# Reading substitutions in an antibody against an MmcQ/YjbR family protein

The target is an MmcQ/YjbR family DNA-binding protein from Paenibacillus ginsengarvi.

Target sequence: MNSETVGLLQPFKEVKGLAITINDVRQIALSLPKTDEVEHWDKPSFRVNGKIYAVVQKDGVSVTVKTTREEREALTTFEPEIYSVPTNFQRLHYMIVNTERIRKDDFRSVLVRAWRLVASKHIVKTYDEQRSK

Starting antibody Fv, numbered sequentially along each chain: VH: EVQLVESGGGLVQPGRSLRLSCAASGFKLGGFIMHWVRQAPGKGLEWVSGILTRVGLADYADSVKGRFTISRDNAKNSLYLQMNSLRAEDTALYYCAKQPPRKGEQGDDSDYWGQGTLVTVSS VL: DIQMTQSPSSLSASVGDRVTITCRASQSVYNSVNWFQHKPGKAPKLLIYGKGGLISGVPSRFSGSGSGTDFTLTISSLQPEDFATYYCQQRLSLYLGTFGQGTKLEIK

This is the structural model for those sequences.
């Protein structure tokens, strides 16, 4: 999959040591208020009040995240090597993030936005007040 | 034809503010990633900020984070850069740029840039 | 942030020469380097958009290669219109951003 080439350039080798681990995903997600880790069909999932905002897939590098249809349409248009939507997600508000192609800081931002979509307005307001200083 | 026209540059004292504008024509701003890129005299290009215009998702270079704010008004087809707490090192020619989509929808995979607007921060 | 270091800083070459410009990232950047051309008095121009390849209308004498931390722009047969400064740019993230310091290519 990662060795496929578009255009006239030689394929780039995949670079080791840039990948975001499952533990990185856990550390980021569990740092967000009211997040619980729950097994979802043998995969780690992260939720607020039972609502899923992230699921680590079995390959350990794909993470399903909550999003809006507008956000995922834009992201998949501009960064299809990072963001994708499987055909069975058409009516869902999720997308898949390839953690091998995204910086950790950017992935943190994706998880925070996913968390914002499921967390209550009060929880989000409290979180933002702690960070605005 | 795609055009980007920057405006709002000028001479300003350190600590003051300026707001740059970029008027877009020939495409709908709300479908793209837009950037501000600057070039200080005698220096190379420096990325300043970018925004995913559909949803307003933005990011900034460390050198400007907390001082500059990128925004857009999709109805006015315009991009903005609010620059606060200006410093001498912010002196540069500021470009507005359109990033091409990865999927070459409707045939055009090129970037587009404006002519730039000069900001001079001096006592 | 990832720092991008270009080499050489400047280069003189003759028409017809094969020219290579290198770009080194301070951290690994998989498939996420753009190349730009910037001529005096003109706006910058994207030549190569990540691993996806050459932008439409860019001559086939331009090519990019590399992986990890090391990337190369090659001009296979230098032409007079290729006089410019060339920049690599990191593209690991959606918007970013970081440019190399540039390589000024002068035609003898």
């Amino acid at each position: 999959m990662n060795s496929e080439t578009v255009g006239l350039l030689q394929p780039f080798k995949e670079v080791k040591g840039l990948a975001i681990t499952i533990n990185d995903v856990r550390q980021i997600a569990l740092s967000l208020p009211k997040t619980d880790e729950v097994e979802h069909w043998d995969k780690p999932s992260f939720r607020v009040n039972g609502k899923i905002y992230a699921v680590v897939q079995k390959d350990g590098v794909s993470v399903t995240v909550k999003t809006t249809r507008e956000e995922r349409e834009a992201l998949t248009t501009f960064e299809p090597e990072i963001y994708s939507v499987p055909t069975n997600f058409q009516r869902l508000h999720y997308m898949i993030v390839n953690t091998e192609r995204i910086r950790k800081d950017d992935f943190r931002s994706v998880l925070v936005r996913a968390w914002r979509l499921v967390a209550s307005k009060h929880i989000v307001k409290t979180y933002d007040e702690q960070r605005s200083k | 034809e795609v055009q980007l026209v920057e405006s709002g540059g000028g001479l300003v004292q350190p600590g003051r503010s300026l707001r740059l504008s970029c008027a877009a024509s020939g495409f709908k701003l709300g479908g793209f990633i837009m950037h501000w890129v600057r070039q200080a005299p005698g220096k190379g290009l420096e990325w300043v900020s970018g925004i995913l215009t559909r949803v307003g998702l933005a990011d900034y270079a460390d050198s400007v984070k907390g001082r500059f704010t990128i925004s857009r008004d999709n109805a006015k087809n315009s991009l903005y850069l609010q620059m606060n707490s200006l410093r001498a090192e912010d002196t540069a020619l500021y470009y507005c740029a359109k990033q091409p989509p990865r999927k070459g929808e409707q045939g055009d995979d090129s970037d587009y840039w404006g002519q730039g607007t000069l900001v001079t921060v001096s006592s | 942030d990832i720092q991008m270091t270009q080499s050489p800083s400047s280069l003189s070459a003759s028409v017809g020469d094969r020219v290579t410009i290198t770009c080194r990232a301070s951290q690994s950047v998989y498939n996420s380097v753009n190349w730009f051309q910037h001529k005096p008095g003109k706006a910058p121009k994207l030549l190569i958009y990540g691993k996806g390849g050459l932008i439409s209308g860019v001559p086939s004498r331009f090519s990019g290669s590399g992986s990890g931390t090391d990337f190369t722009l090659t001009i296979s047969s230098l032409q007079p219109e290729d006089f410019a400064t060339y920049y690599c740019q990191q593209r690991l993230s959606l918007y970013l951003g970081t440019f190399g310091q540039g390589t000024k290519l002068e035609i003898k």

All structures and outcomes here come from computer predictions, not measurements.

## Mutant 1

Tyrosine goes in place of light Ser93 in CDR-L3. The starting design, our first parent sequence, has no reliable placement on the target, so its contacts are unknown. Would this swap improve predicted binding?

Result: No, a setback. The larger aromatic side chain leaves the placement unresolved.

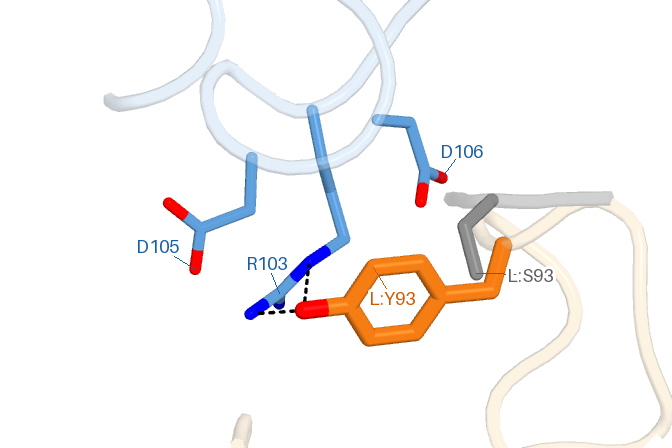
Tyrosine in place of light Ser93 near target Arg103, Asp105 and Asp106, with the old side chain gray, the new orange and the target blue. These views use one predicted model apiece and draw its polar contacts as dashes; some don't hold up in repeat predictions, and the text doesn't count them.

## Mutant 2

Isoleucine in place of light Leu94 moves a side-chain branch closer to the backbone. How does modelled binding stack up against the parent sequence?

Result: Behind it. Neither version docks convincingly, so contacts cannot say why.

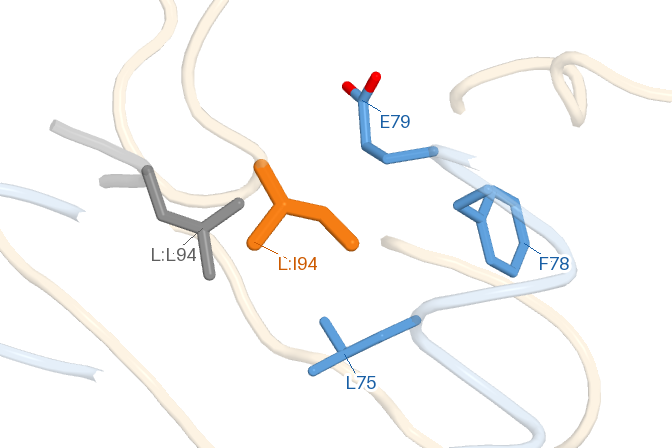
Isoleucine in place of light Leu94, with target Leu75, Phe78 and Glu79.

## Mutant 3

This mutant has glycine in place of heavy Arg54, arginine in place of light Tyr30 and tyrosine in place of light Arg91. Is it a predicted improvement?

Result: No, a regression. Docking stays uncertain, and the substitutions cannot be judged separately.

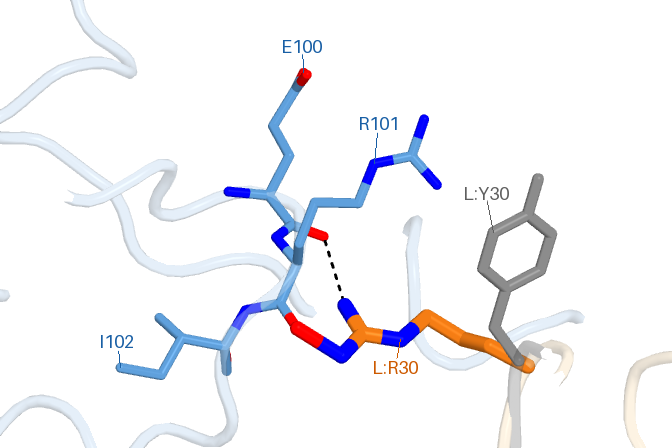
Arginine in place of light Tyr30 near target Glu100, Arg101 and Ile102, with the old binder overlaid on the new pose.

## Mutant 4

Threonine in place of light Tyr30 trades a CDR-L1 ring for a small polar group. Does expected binding go up, down or stay flat?

Result: Down. No trustworthy interface emerges to explain it.

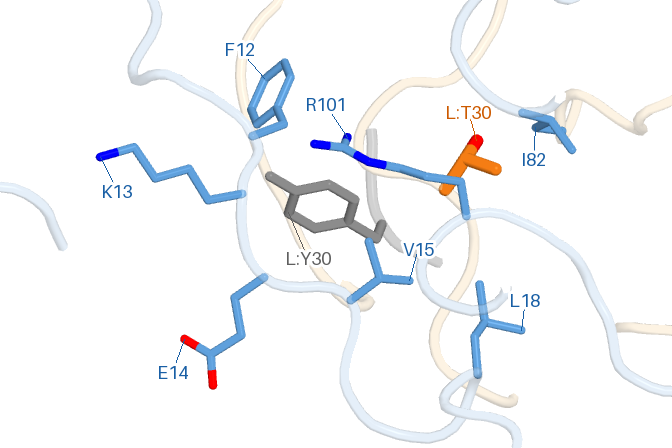
Threonine in place of light Tyr30, with target residues including Val15, Leu18 and Arg101.

## Mutant 5

The light chain takes tryptophan in place of Ser28, leucine in place of Val29 and methionine in place of Arg91. Would adopting these improve the prediction?

Result: No, a setback. The added hydrophobic surface does not settle the antibody's position.

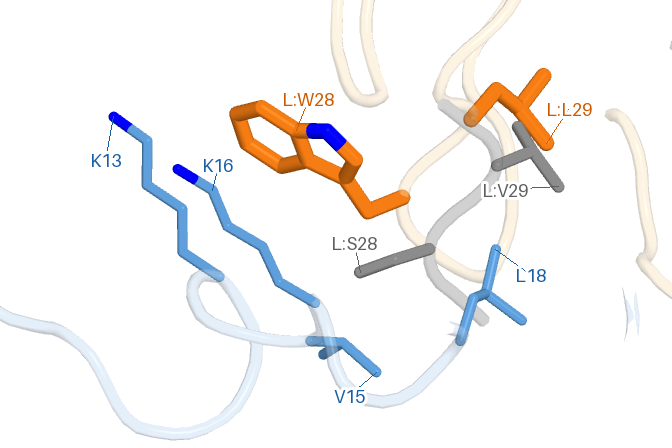
Tryptophan and leucine in place of light Ser28 and Val29, with target Lys13, Val15, Lys16 and Leu18.

## Mutant 6

In light CDR-L2, alanine replaces Gly50, tyrosine Gly52 and aspartate Gly53. How does predicted binding compare?

Result: Behind the parent sequence. Losing glycines may restrict the loop, but the structure is too uncertain to tell.

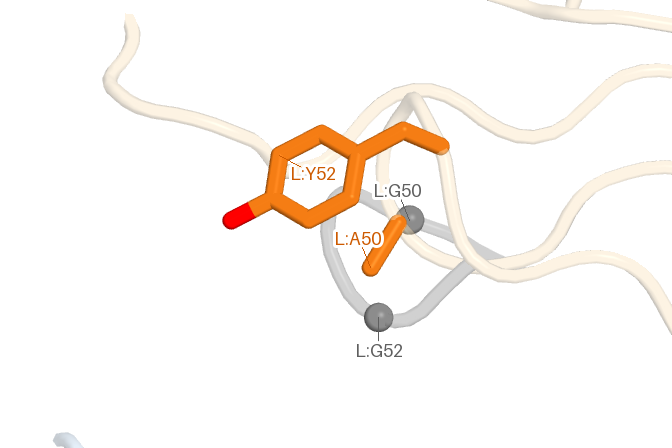
Alanine and tyrosine in place of light Gly50 and Gly52, with the old binder overlaid on the new pose.

## Mutant 7

Lysine in place of light Ser93 adds a positive charge. Does modelled binding improve?

Result: No, it regresses. Like tyrosine, lysine is larger than serine, though no dependable contacts show that size is the cause.

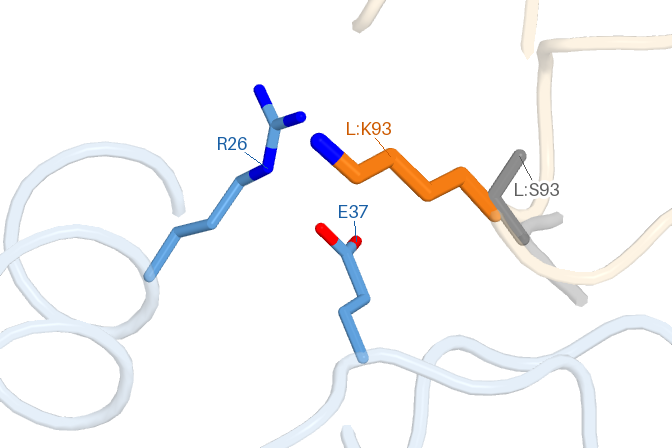
Lysine in place of light Ser93 near target Arg26 and Glu37, with the old binder overlaid on the new pose.

## Mutant 8

Alanine in place of light Lys51 removes a charge from CDR-L2. Is predicted binding up, down or flat?

Result: Down. The binding site remains undefined, and the starting design is still the parent sequence.

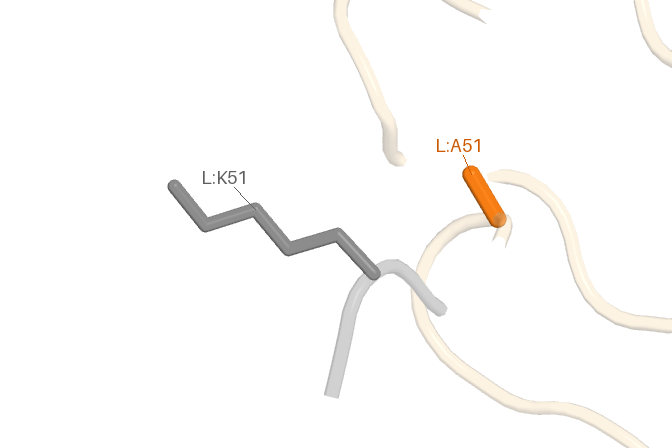
Alanine in place of light Lys51, with the old binder overlaid on the new pose.

## Mutant 9

Alanine in place of heavy Ile33 shortens a CDR-H1 side chain with no established contacts. Would this swap improve predicted binding?

Result: Yes, an improvement. A credible interface appears, with Ala33 against target Phe78. The small methyl group probably leaves room for a ring that isoleucine would crowd. This becomes the parent sequence.

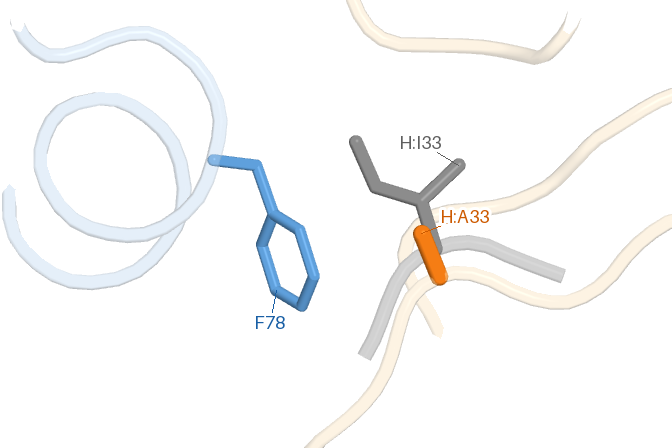
Alanine in place of heavy Ile33, with target Phe78.

## Mutant 10

Heavy Gln99 in CDR-H3 just grazes target Phe78. With arginine in its place, how does modelled binding stack up?

Result: Behind the parent sequence. The placement becomes doubtful again, perhaps because a long, charged side chain fits poorly beside the ring.

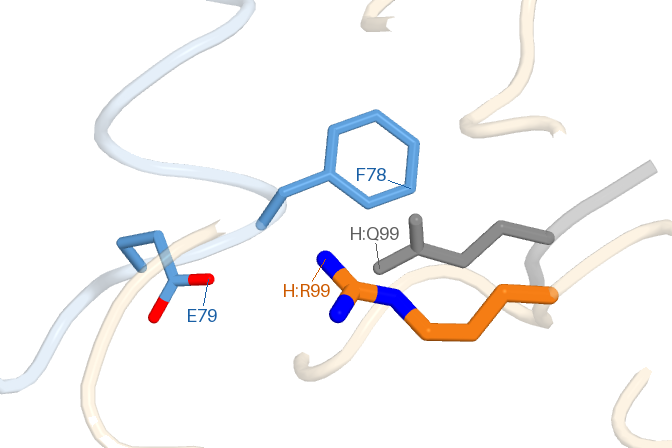
Arginine in place of heavy Gln99, with target Phe78 and Glu79.

## Mutant 11

Light Leu96 in CDR-L3 makes no consistent target contact. Is valine in its place a predicted improvement?

Result: No, a large regression, and the docking is no longer reliable. Contacts do not explain this; leucine may support the loop's shape or the pairing of the chains.

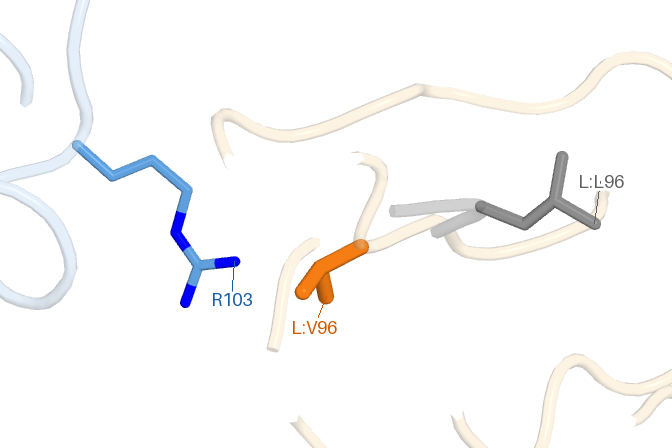
Valine in place of light Leu96 near target Arg103, with the mutant overlaid on the earlier pose.

## Mutant 12

Heavy Leu57 in CDR-H2 rests against target Glu71 and Arg113. With tryptophan in its place, is expected binding up, down or flat?

Result: Far down, with no clear docking. Leucine likely fits the hydrocarbon stems of those charged residues, where a rigid double ring may be too bulky.

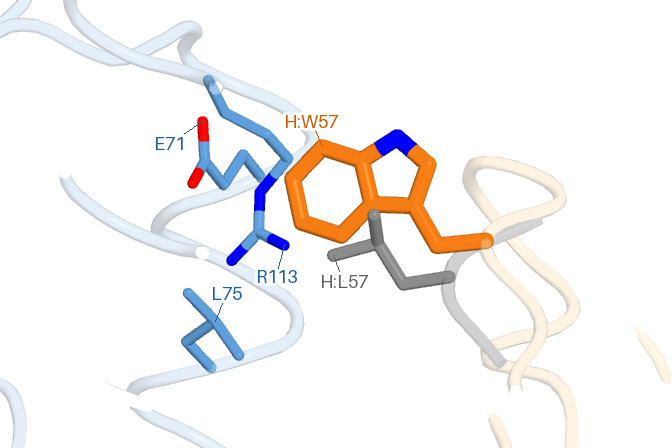
Tryptophan in place of heavy Leu57, with target Glu71, Leu75 and Arg113.

## Mutant 13

Lysine goes in place of heavy Arg102, phenylalanine in place of light Tyr30 and aspartate in place of light Asn31. Arg102 shares a backbone hydrogen bond with target Thr77, touches Pro80 and forms a salt bridge with Glu81. Tyr30 lies against target Glu100 and Arg101, and Asn31 hydrogen-bonds to the Arg101 backbone. Would these swaps improve the prediction?

Result: Yes, an improvement. Lys102 keeps the target Thr77 and Pro80 contacts but pairs with Glu79, while Phe30 retains tyrosine's partners. Asp31 forms a salt bridge with target Arg101, despite sitting near the like-charged Glu81. Better charge pairing may explain the gain, though no substitution is isolated. All three carry forward.

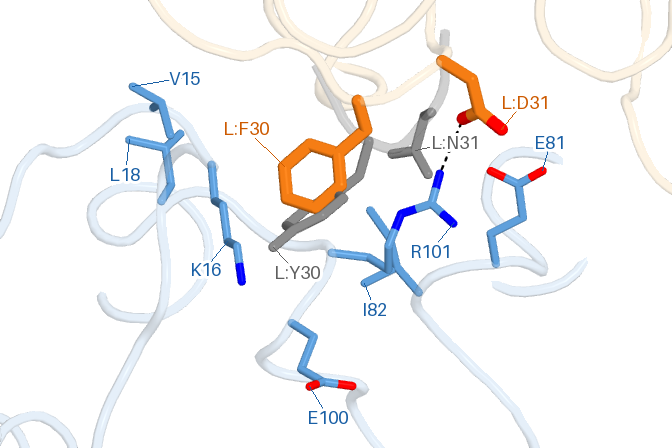
Phenylalanine and aspartate in place of light Tyr30 and Asn31, with target residues including Glu81, Glu100 and Arg101.

## Mutant 14

Glutamine goes in place of both heavy Leu57 and light Leu96, and methionine in place of heavy Lys102. The leucines touch target Glu71 and Arg113, and target Arg103, respectively; Lys102 engages target Thr77, Glu79 and Pro80. How does modelled binding compare?

Result: Far behind the parent sequence, and the placement dissolves into uncertainty. Methionine cannot form the salt bridge, and polar glutamines may pack less well than leucines. Any of these could be responsible.

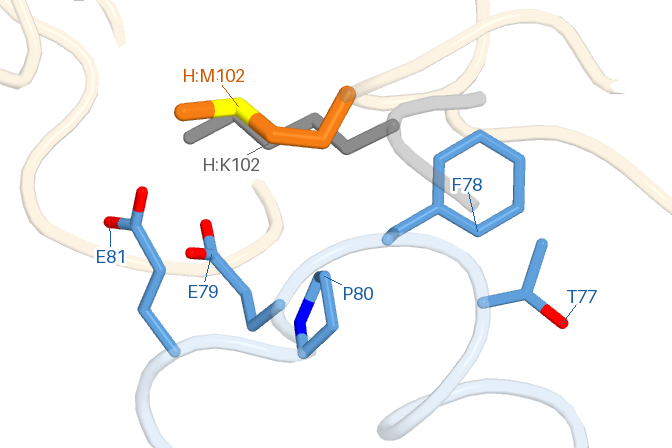
Methionine in place of heavy Lys102 near target Thr77 through Glu81, with the mutant overlaid on the earlier pose.

## Mutant 15

Heavy Pro100 in CDR-H3 only brushes target Phe78. Is arginine in its place a predicted improvement?

Result: Yes, an improvement. Arg100 also makes only slight contact with that ring, but neighboring heavy Pro101 now meets target Thr77. The benefit seems indirect: removing proline's constraint may let the loop settle. This becomes the parent sequence.

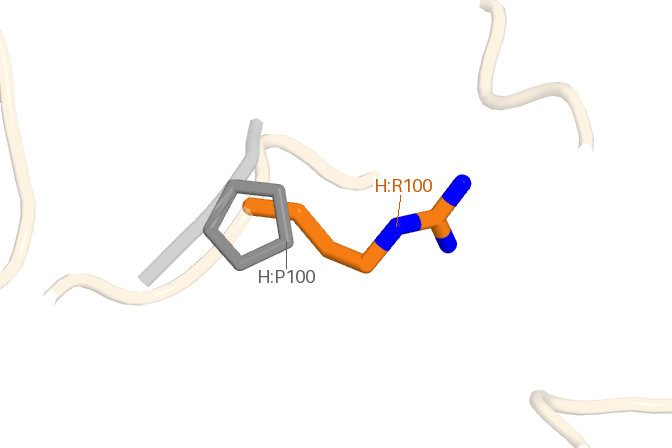
Arginine in place of heavy Pro100.

## Mutant 16

The heavy chain takes tyrosine in place of Phe32, isoleucine in place of Val55 and lysine in place of Asp108. Phe32 touches target Phe78, Val55 touches target Glu70 and Glu71, and Asp108 has no lasting contact. Is predicted binding up, down or flat?

Result: Down. Tyr32 and Ile55 keep those partners, Lys108 finds none, and heavy Arg54 reaches target Ala74. However, heavy Pro101 loses target Thr77 and heavy Lys103 loses target Pro80. CDR-H3 may have shifted, though no single substitution can be blamed.

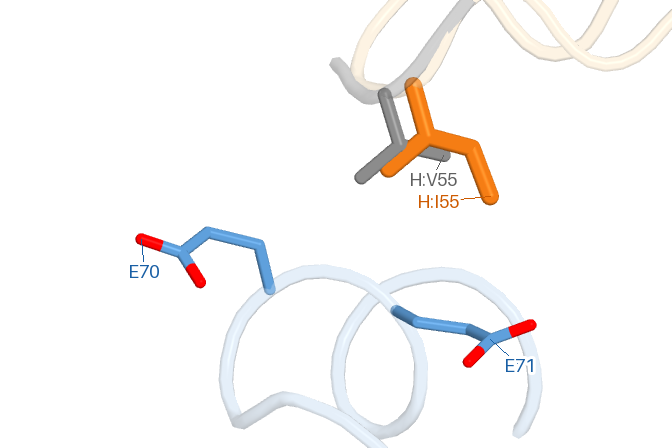
Isoleucine in place of heavy Val55, with target Glu70 and Glu71.

## What the target wants

The best design is mutant 15, carrying heavy Ala33, Arg100 and Lys102 with light Phe30 and Asp31. Its predicted binding is far better than the start's, and its modelled interface is moderately confident.

Final sequence: VH: EVQLVESGGGLVQPGRSLRLSCAASGFKLGGFAMHWVRQAPGKGLEWVSGILTRVGLADYADSVKGRFTISRDNAKNSLYLQMNSLRAEDTALYYCAKQRPKKGEQGDDSDYWGQGTLVTVSS VL: DIQMTQSPSSLSASVGDRVTITCRASQSVFDSVNWFQHKPGKAPKLLIYGKGGLISGVPSRFSGSGSGTDFTLTISSLQPEDFATYYCQQRLSLYLGTFGQGTKLEIK

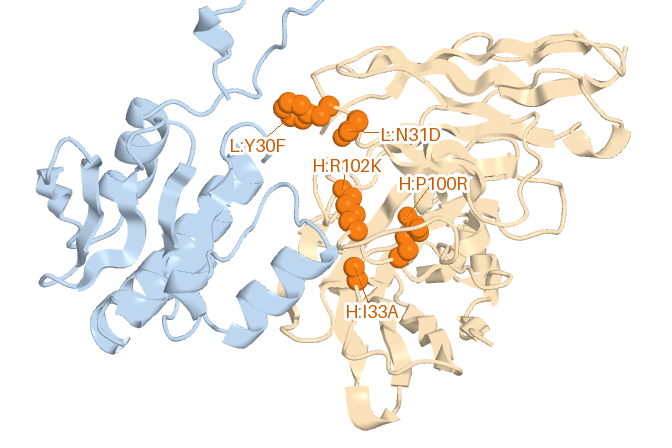
The final complex, with the target pale blue, the antibody pale orange and substituted side chains as orange spheres.

The predictions favor a roomy, largely nonpolar cradle for target Phe78, formed by heavy Phe32, Ala33, Leu52, Gln99 and Pro101, with a small side chain at 33. Along the same target helix, medium aliphatic residues at heavy 55 and 57 cover Glu70 and Glu71. Heavy Lys102 and Lys103 hydrogen-bond backbone to backbone with target Thr77, and the positive charge at 102 complements target Glu79.

On the light chain, the models favor a ring at 30 against target Leu18, Glu100 and Arg101, with an acid at 31 for Arg101, although these arrived together. Light Leu92, Ser93 and Leu96 surround target Arg103; Ser93 also hydrogen-bonds to target Asp106, and light Leu94 to target Glu79 through a backbone bond.

The predictions argue against tryptophan at heavy 57, arginine at heavy 99, shortening light Leu96, and combinations that draw CDR-H3 away from target Thr77 and Pro80.